The target is a DUF1697 domain-containing protein from Reichenbachiella.

Target sequence: MKKYVALLRGINVSGQKKIKMAELKAALEAAGLQAVQTYIQSGNVVFESEQSAAACSTCIEQVIREQWAYEVPTLVVEQERLPGIISDNPYVERGEETRKLYFCFLYEQPSSDRIQVLADADLKGDEYVLRGDVLYLCYHQGAGKTKMDNKFVESKLQVSATSRNWNTTCKLSEM

Starting minibinder sequence: SKSEKEKEKLKKEMLEIIKKIVEEDDEYDEEDAKAEAEYFVEDMFKGSTAEGIVSLIAYFFGDKHKKELKRLLKVFEAYEQ

In silico complex, binder last:
């Protein structure tokens, strides 16, 4: 039995892909996920399963497809990865305010040429560090003004990605 | 166009309105209500419309907050200018 975090991409945004977290919890429990907890409407789920992360991702995507008819890419990671990801944040070590810090979770490792494409982009003073499959983001201009939003990152790296802020990531590590 | 200080004041006002709505209605403590409010304000920055965000809040927390939602829409619209 492993404890996982699922990050749903792009639900409950701008009046679209509406999913109530209580209904999602019930549907996932009915599909056999154990100890299901949801956190805020951005689609964060903590749960337990005997299955692999990939199998859990497929299961969650299928449940959402069957129940809501939405295609919602879902990243599943072991919860135990999160404390190390949080402690490895180079911007915390540098003393940046945590309100500027985001974690962008990549669904797969980008190729070296795509990594270079992102490195060459003009980020208007916002910063990132890529470590493995996590892009550590520091938005000096604030999330509302950043050029480096999720779609920009996906376009440059040519991989799917889902971002969460510092507070959400810390909460998910503790649930 | 608005100053950075005025935009920051409007952003704080949006956060407080949403936090109050969330706190009234359910299992949320103050910390979780703050996290929800931050999520909805960040949704605006991802290209969402003010009307879209207000629609989501009404969807999750009910339309009994109509006065607060109307005020929120006005503040969002002012922020976008």
């Amino acid at each position: 039995m492993k404890k996982y975090v699922a990050l749903l991409r792009g639900i409950n945004v701008s009046g679209q892909k509406k999913i109530k977290m209580a209904e999602l919890k019930a549907a996932l429990e009915a599909a056999g996920l154990q100890a299901v907890q949801t956190y805020i409407q951005s689609g964060n789920v903590v749960f337990e399963s005997e299955q692999s992360a990939a199998a859990c991702s497929t299961c969650i995507e299928q449940v959402i497809r069957e129940q809501w008819a939405y295609e919602v890419p879902t990243l599943v990671v072991e919860q135990e990865r999160l404390p190390g990801i949080i402690s490895d944040n180079p911007y915390v070590e540098r003393g940046e305010e945590t309100r500027k810090l985001y974690f962008c979770f990549l669904y797969e490792q980008p190729s070296s040429d795509r990594i270079q494409v992102l490195a060459d982009a003009d980020l208007k003073g916002d910063e990132y560090v890529l470590r493995g499959d996590v892009l550590y983001l520091c938005y000096h201009q604030g999330a509302g003004k950043t050029k480096m939003d999720n779609k920009f990152v996906e376009s440059k790296l040519q991989v799917s990605a889902t971002s969460r802020n510092w507070n959400t990531t810390c909460k998910l590590s503790e649930m | 166009s608005k100053s950075e200080k005025e935009k920051e004041k409007l952003k704080k006002e949006m956060l407080e309105i949403i936090k109050k709505i969330v706190e009234e209605d359910d299992e949320y403590d103050e910390e979780d209500a703050k996290a929800e409010a931050e999520y909805f304000v960040e949704d605006m920055f991802k290209g969402s419309t003010a009307e879209g965000i207000v629609s989501l809040i009404a969807y999750f927390f009910g339309d009994k907050h109509k006065k607060e939602l109307k005020r929120l829409l006005k503040v969002f619209e002012a922020y976008e200018q």

All structures and effects on binding described here come from computational prediction, and none has been measured.

How does Y28W+E36D affect the predicted favourability of binding? It goes down. In the starting design, the binder's loop residue Y28 and its helix 2 residue E36 both hydrogen-bond to target Q41, and E36 also rests against target I40. The variant has no reliable modelled placement on the target. Tryptophan lacks tyrosine's hydroxyl and aspartate is shorter than glutamate, so either edit could loosen the hold on Q41. The starting design remains the current lead.

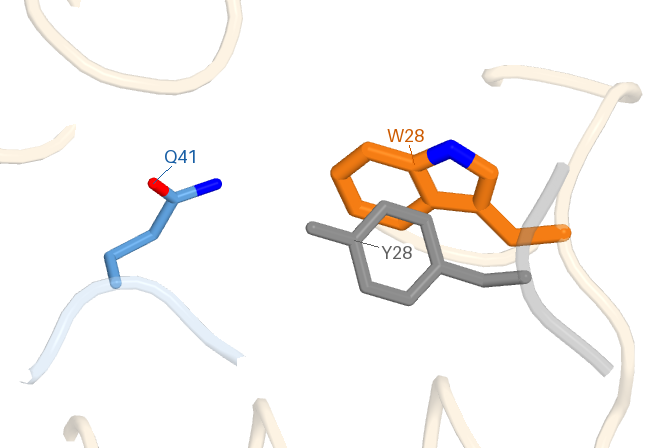
Y28W near target Q41, with the variant laid onto the earlier design's pose, the old side chain in gray, the new one in orange and the target's residues in blue. Throughout, dashed lines are the polar contacts of just the one model drawn; the text follows the consensus of the predictions, so the two can differ.

Would L56I+F61V, both in helix 3, make the binder better or worse in the prediction? Worse. Binder L56 lies against target N12, V13, G15 and K18, while F61 only grazes target Q41. Again the variant finds no convincing pose. Both new side chains branch close to the backbone, which may suit the helix or the fit poorly, but this step cannot separate their effects. Neither is kept.

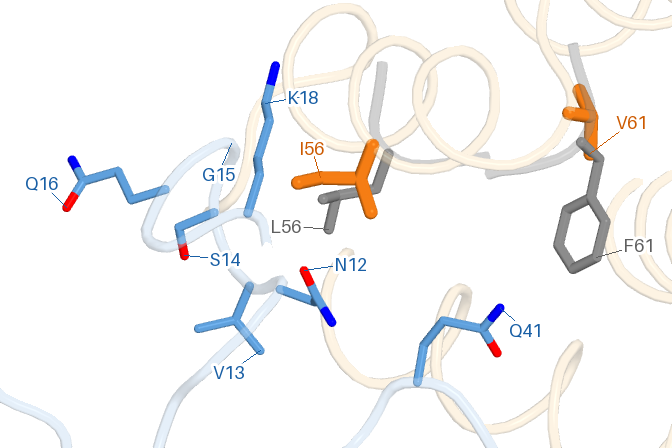
L56I+F61V with target N12 through Q16, K18 and Q41.

Is the G52D version expected to be a better binder than the current lead? No, they are on par. Binder G52, in helix 3, brushes target S14 and G15, and the aspartate brushes only S14. Nearby, binder Y39 gains contact with target V13, while S48 and L56 lose some packing on the same target loop. There seems to be room for a side chain here but little for it to do, and glycine stays.

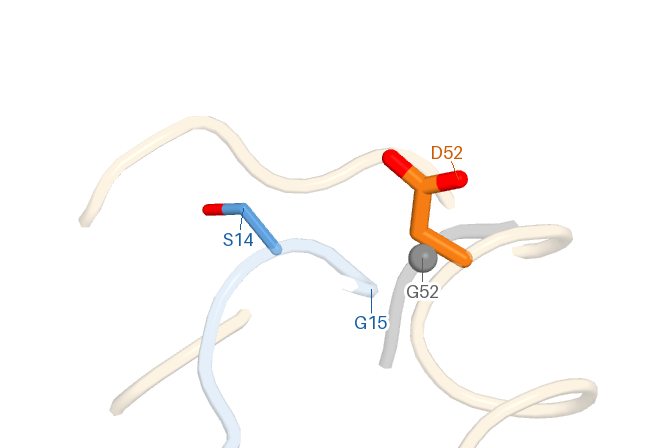
G52D beside target S14 and G15.

Does F45L improve predicted recognition of the target? Yes, recognition improves. In helix 2, the phenylalanine packs against target A143 and G144, whereas the leucine hardly reaches G144. Other contacts disappear too, including the salt bridge from binder D32 to target K171. The contacts do not explain the gain, though they suggest that a large ring is unnecessary here. F45L enters the current lead.

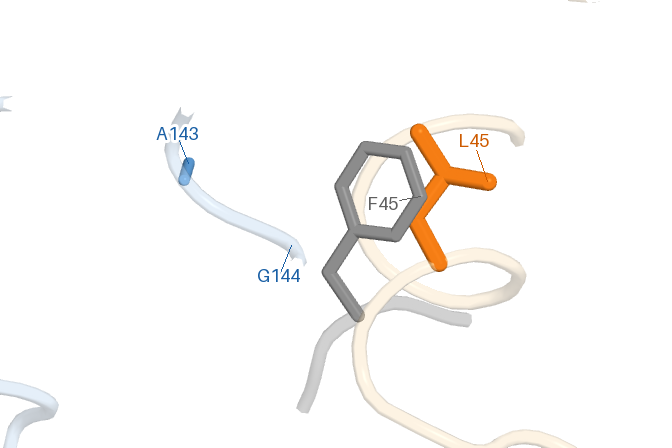
F45L beside target A143 and G144.

What would you expect D32M+Y39W+K46M, all in helix 2, to do to the strength of binding? Probably strengthen it. At binder position 39, tyrosine hydrogen-bonds to the backbone of target I11 and packs against Q41 and S42. Tryptophan gives up that bond but spreads across target N12, I40, Q41 and S42. Binder M32 settles against the target's own Y39, and M46 against target A143, where the charged originals made only glancing contact.

Broader nonpolar contact plausibly accounts for the gain, although no single edit can take the credit. All three are carried forward.

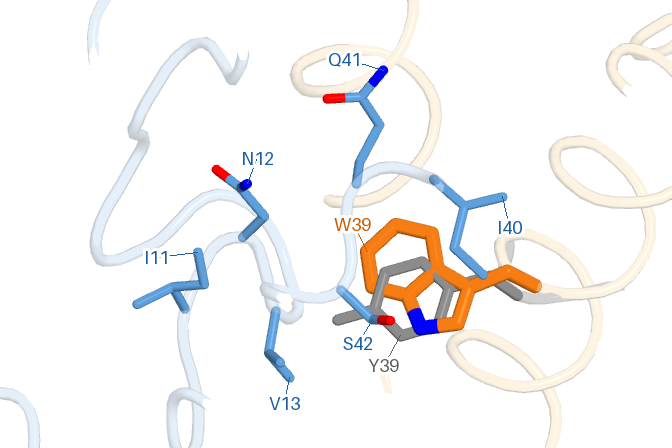
Y39W among target I11, N12, V13, I40, Q41 and S42.

What happens to the computed favourability of binding with A35K? It falls sharply. Binder A35 sits in helix 2, just touching target Y39 and I40, and with lysine there the complex cannot be modelled with confidence. A long, charged side chain probably cannot fit where a methyl group faces these largely nonpolar neighbours. A light contact can evidently mark a tight space, and alanine stays.

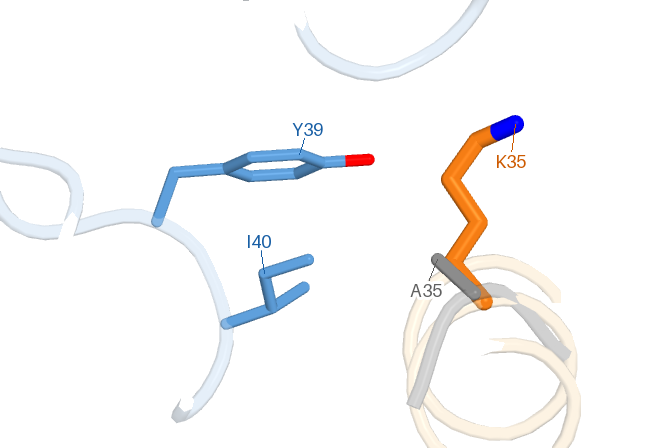
A35K facing target Y39 and I40.

Hypothetically, would E36D+D43G make the binder worse at binding the target or better? Worse, by the prediction. In helix 2, the shorter D36 still lies against target I40 and Q41 and bonds to the Q41 backbone, but loses the hydrogen bond to its side chain. Binder D43 packs on target V13 and bonds to the backbone of S14, whereas glycine makes no lasting contact.

Binder W39 and L56 also lose some packing. Shortening both side chains probably thins the interface, and glycine may weaken the helix as well. The current lead is unchanged.

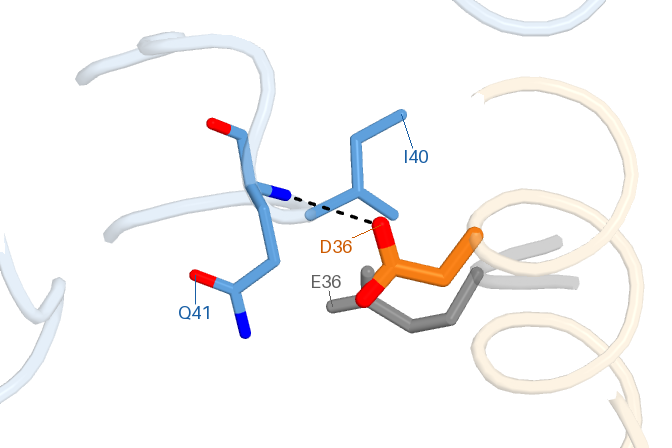
E36D against target I40 and Q41.

Does the L56N+F60L version come out as a better binder than the current lead? Yes, it is predicted to be the better one. In helix 3, N56 gives up leucine's contacts with target V13 and K18, keeps N12 and G15, and adds a hydrogen bond to the G15 backbone. An amide is a natural partner for the exposed backbone of a loop. Binder L60 touches the same target residues as phenylalanine did: N12, K20 and Q41.

Elsewhere, binder W39 reaches target V13, and E42 and M46 pack against target Y102, while D43 loses its bond to target S14. The new G15 bond may contribute, but the edits are tested only together. Both join the current lead.

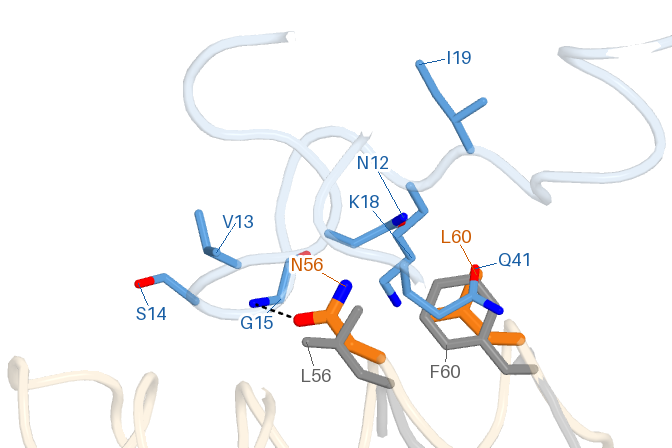
L56N+F60L with target N12 through G15, K18, I19 and Q41.

Does Y59F confer better recognition of the target in the model? No, recognition is essentially unaffected. Binder Y59, in helix 3, lies against target K18 and K20, and phenylalanine keeps these contacts while adding I19. This suggests that the hydroxyl matters little and that the ring supplies the packing, probably against the lysines' hydrocarbon stems. Tyrosine is retained.

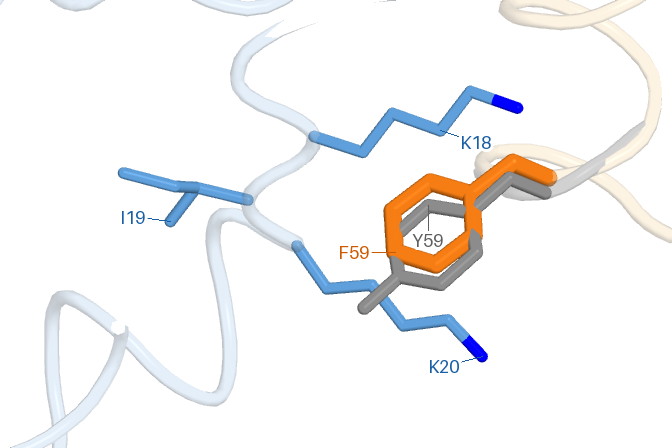
Y59F alongside target K18, I19 and K20.

What is S48Y+Y59E+L60Q likely to do to binding strength, if anything? Probably weaken it greatly. In the binder loop between helices 2 and 3, S48 hydrogen-bonds to target S14, and tyrosine replaces that bonding with packing on V13 and S14. Binder E59 forms a salt bridge with target K18 but leaves K20, and Q60 keeps only target Q41, losing N12 and K20.

Binder E31 gains a salt bridge to target K171, while E4 loses one to K145. The new charge pairs apparently cannot make up for the lost packing and hydrogen bonds, though the blame cannot be assigned to one edit. All three are dropped.

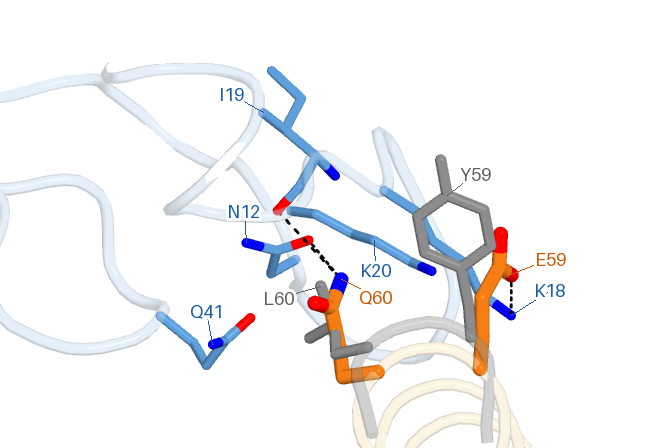
Y59E+L60Q with target N12, K18, I19, K20 and Q41.

How is the predicted favourability of binding affected by E36T+S55Y? It goes down. Threonine at binder position 36 only skims target I40 and Q41 and makes none of glutamate's hydrogen bonds. In helix 3, S55 hydrogen-bonds to target K18, but the much larger tyrosine finds no stable contact. The backbone bond between binder G52 and target G15 also goes, as does the bond from binder E42 to target N165. Both original side chains seem well matched in length to their partners, and both stay.

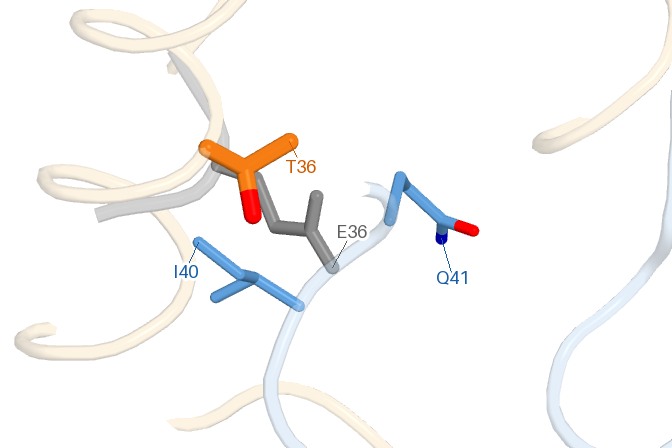
E36T beside target I40 and Q41.

Would D43L be expected to make the binder worse or better? Better. In the current lead, the aspartate in helix 2 packs against target V13 but no longer bonds to S14. Leucine keeps the V13 contact, and the likely benefit is that a hydrophobic side chain now meets the valine in place of a charge that is costly to bury.

Binder M32 also reaches target I40, while W39 and F40 shed some packing. E36 loses its bond to the side chain of target Q41, so that particular bond appears dispensable. D43L is carried forward.

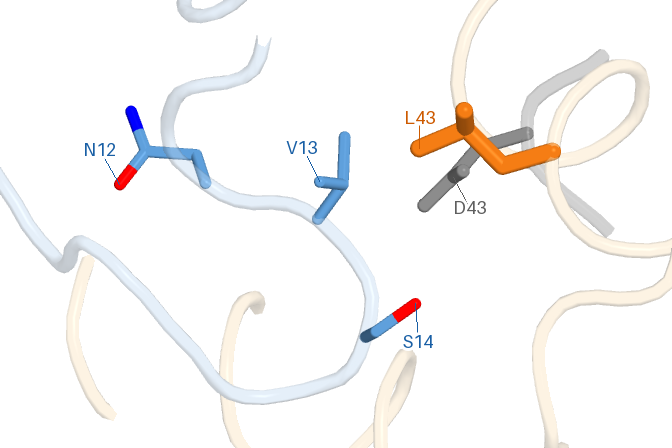
D43L near target N12, V13 and S14.

Is the W39L+L45S version a better binder than the current lead? No, it is predicted to be a poorer one. Binder W39 spans target N12, V13, Q41 and S42, of which leucine reaches only S42. Binder S45 sits closer against target G144 than leucine did, and N56 gains a bond to the backbone of target S14, but E42 loses its bond to target N165. Losing the broad indole surface is the likeliest cause, although the serine may contribute. Neither edit is adopted.

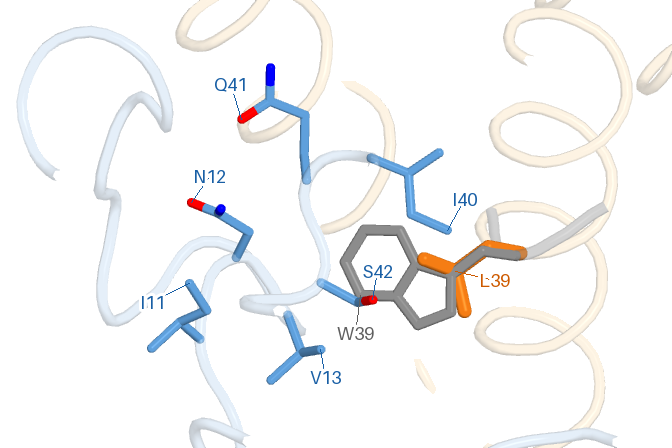
W39L among target I11, N12, V13, I40, Q41 and S42.

Does L45I+L60V improve modelled recognition of the target? No, recognition worsens. Binder I45 grazes target G144 just as leucine does. The shorter V60 keeps target Q41 but loses N12 and K20, as glutamine did earlier. Although binder N56 gains a bond to the backbone of target N12, the result suggests that position 60 needs both reach and nonpolar bulk. An effect of I45 cannot be excluded, and both leucines stay.

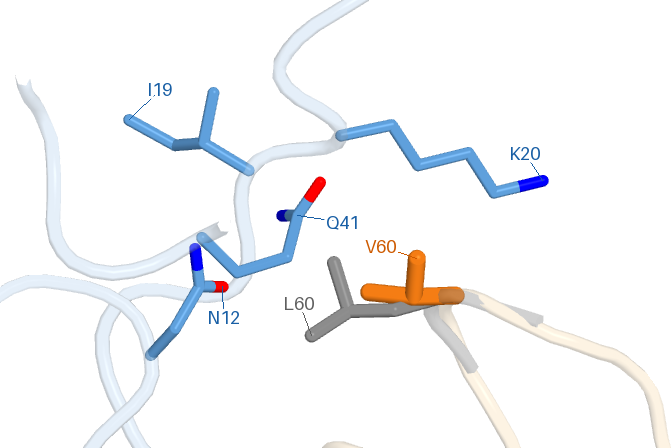
L60V with target N12, I19, K20 and Q41.

What would you expect S48K to do to the strength of binding? Probably weaken it. In the current lead, this binder loop residue only lightly touches target S14, and lysine does no more. Farther away, binder E42 loses its hydrogen bond to target N165. The local contacts offer little explanation, though the loop may simply prefer a small side chain. Serine is kept.

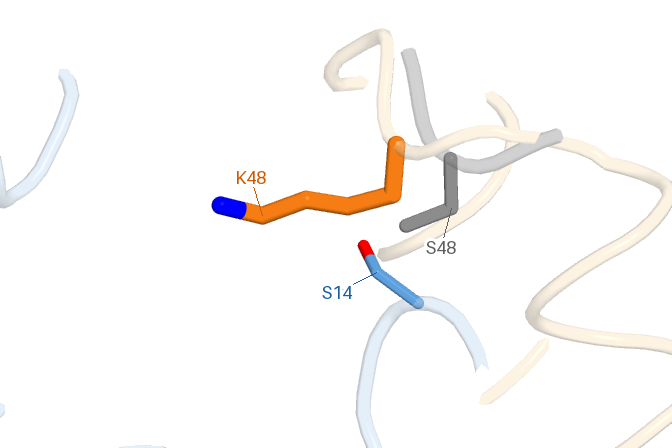
S48K beside target S14.

How does K7L change the computed favourability of binding? It is about the same. Neither lysine nor leucine at this position in the binder's helix 1 makes sustained contact with the target, which probably explains the indifference. The edit is not taken up.

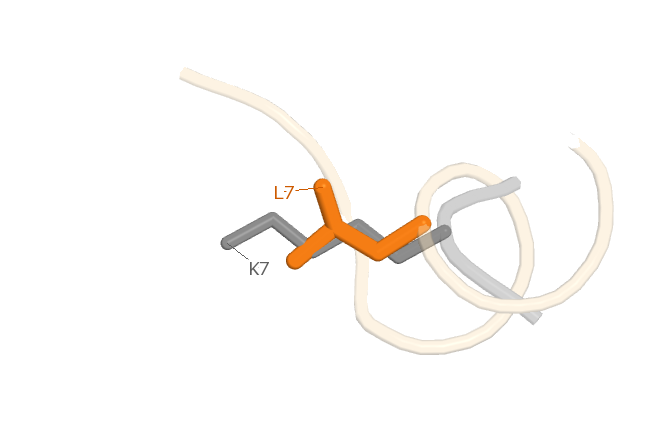
K7L, with no target residue close enough to be drawn.

The best design overall carries D32M+Y39W+D43L+F45L+K46M+L56N+F60L. It is predicted to bind far better than the starting design, and its interface is modelled with confidence.

Final sequence: SKSEKEKEKLKKEMLEIIKKIVEEDDEYDEEMAKAEAEWFVELMLMGSTAEGIVSNIAYLFGDKHKKELKRLLKVFEAYEQ

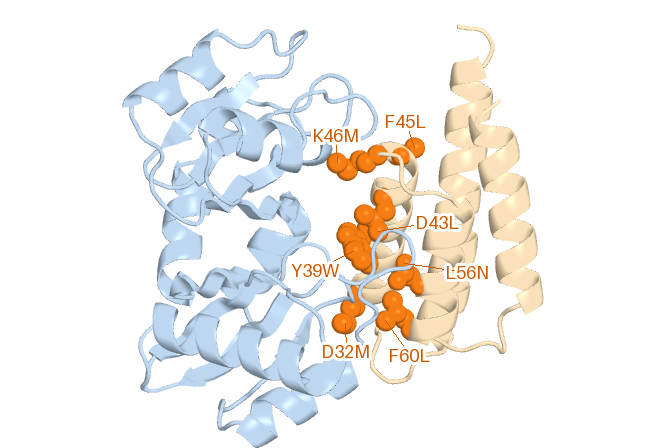
The whole final complex, with the target in pale blue, the binder in pale orange and the side chains that differ from the start as orange spheres.

The predictions favor a binder that covers two neighbouring stretches of the target, N12 to K20 and Y39 to S42. On helix 2, they favor a broad aromatic side chain at binder position 39 to bridge both stretches, leucine at 43 against target V13, and a small residue at 35. Methionines at 32 and 46 add nonpolar contact with target Y39, I40 and A143, and leucine is preferred to phenylalanine at 45. On helix 3, they favor a ring at 59 along target K18 to K20, and leucine at 60 reaching target N12, K20 and Q41.

Around this packing, the favored design places polar groups where they have partners: binder Y28 and E36 with target Q41, E42 with target Y102 and N165, S55 with target K18, and N56 and the G52 backbone with target G15. The predictions argue against lysine at binder positions 35 and 48. Less certainly, since those edits come in combinations, they also argue against shortening the side chains at 36 and 39, shrinking L60 or making it polar, and trading the ring at 59 for a salt bridge.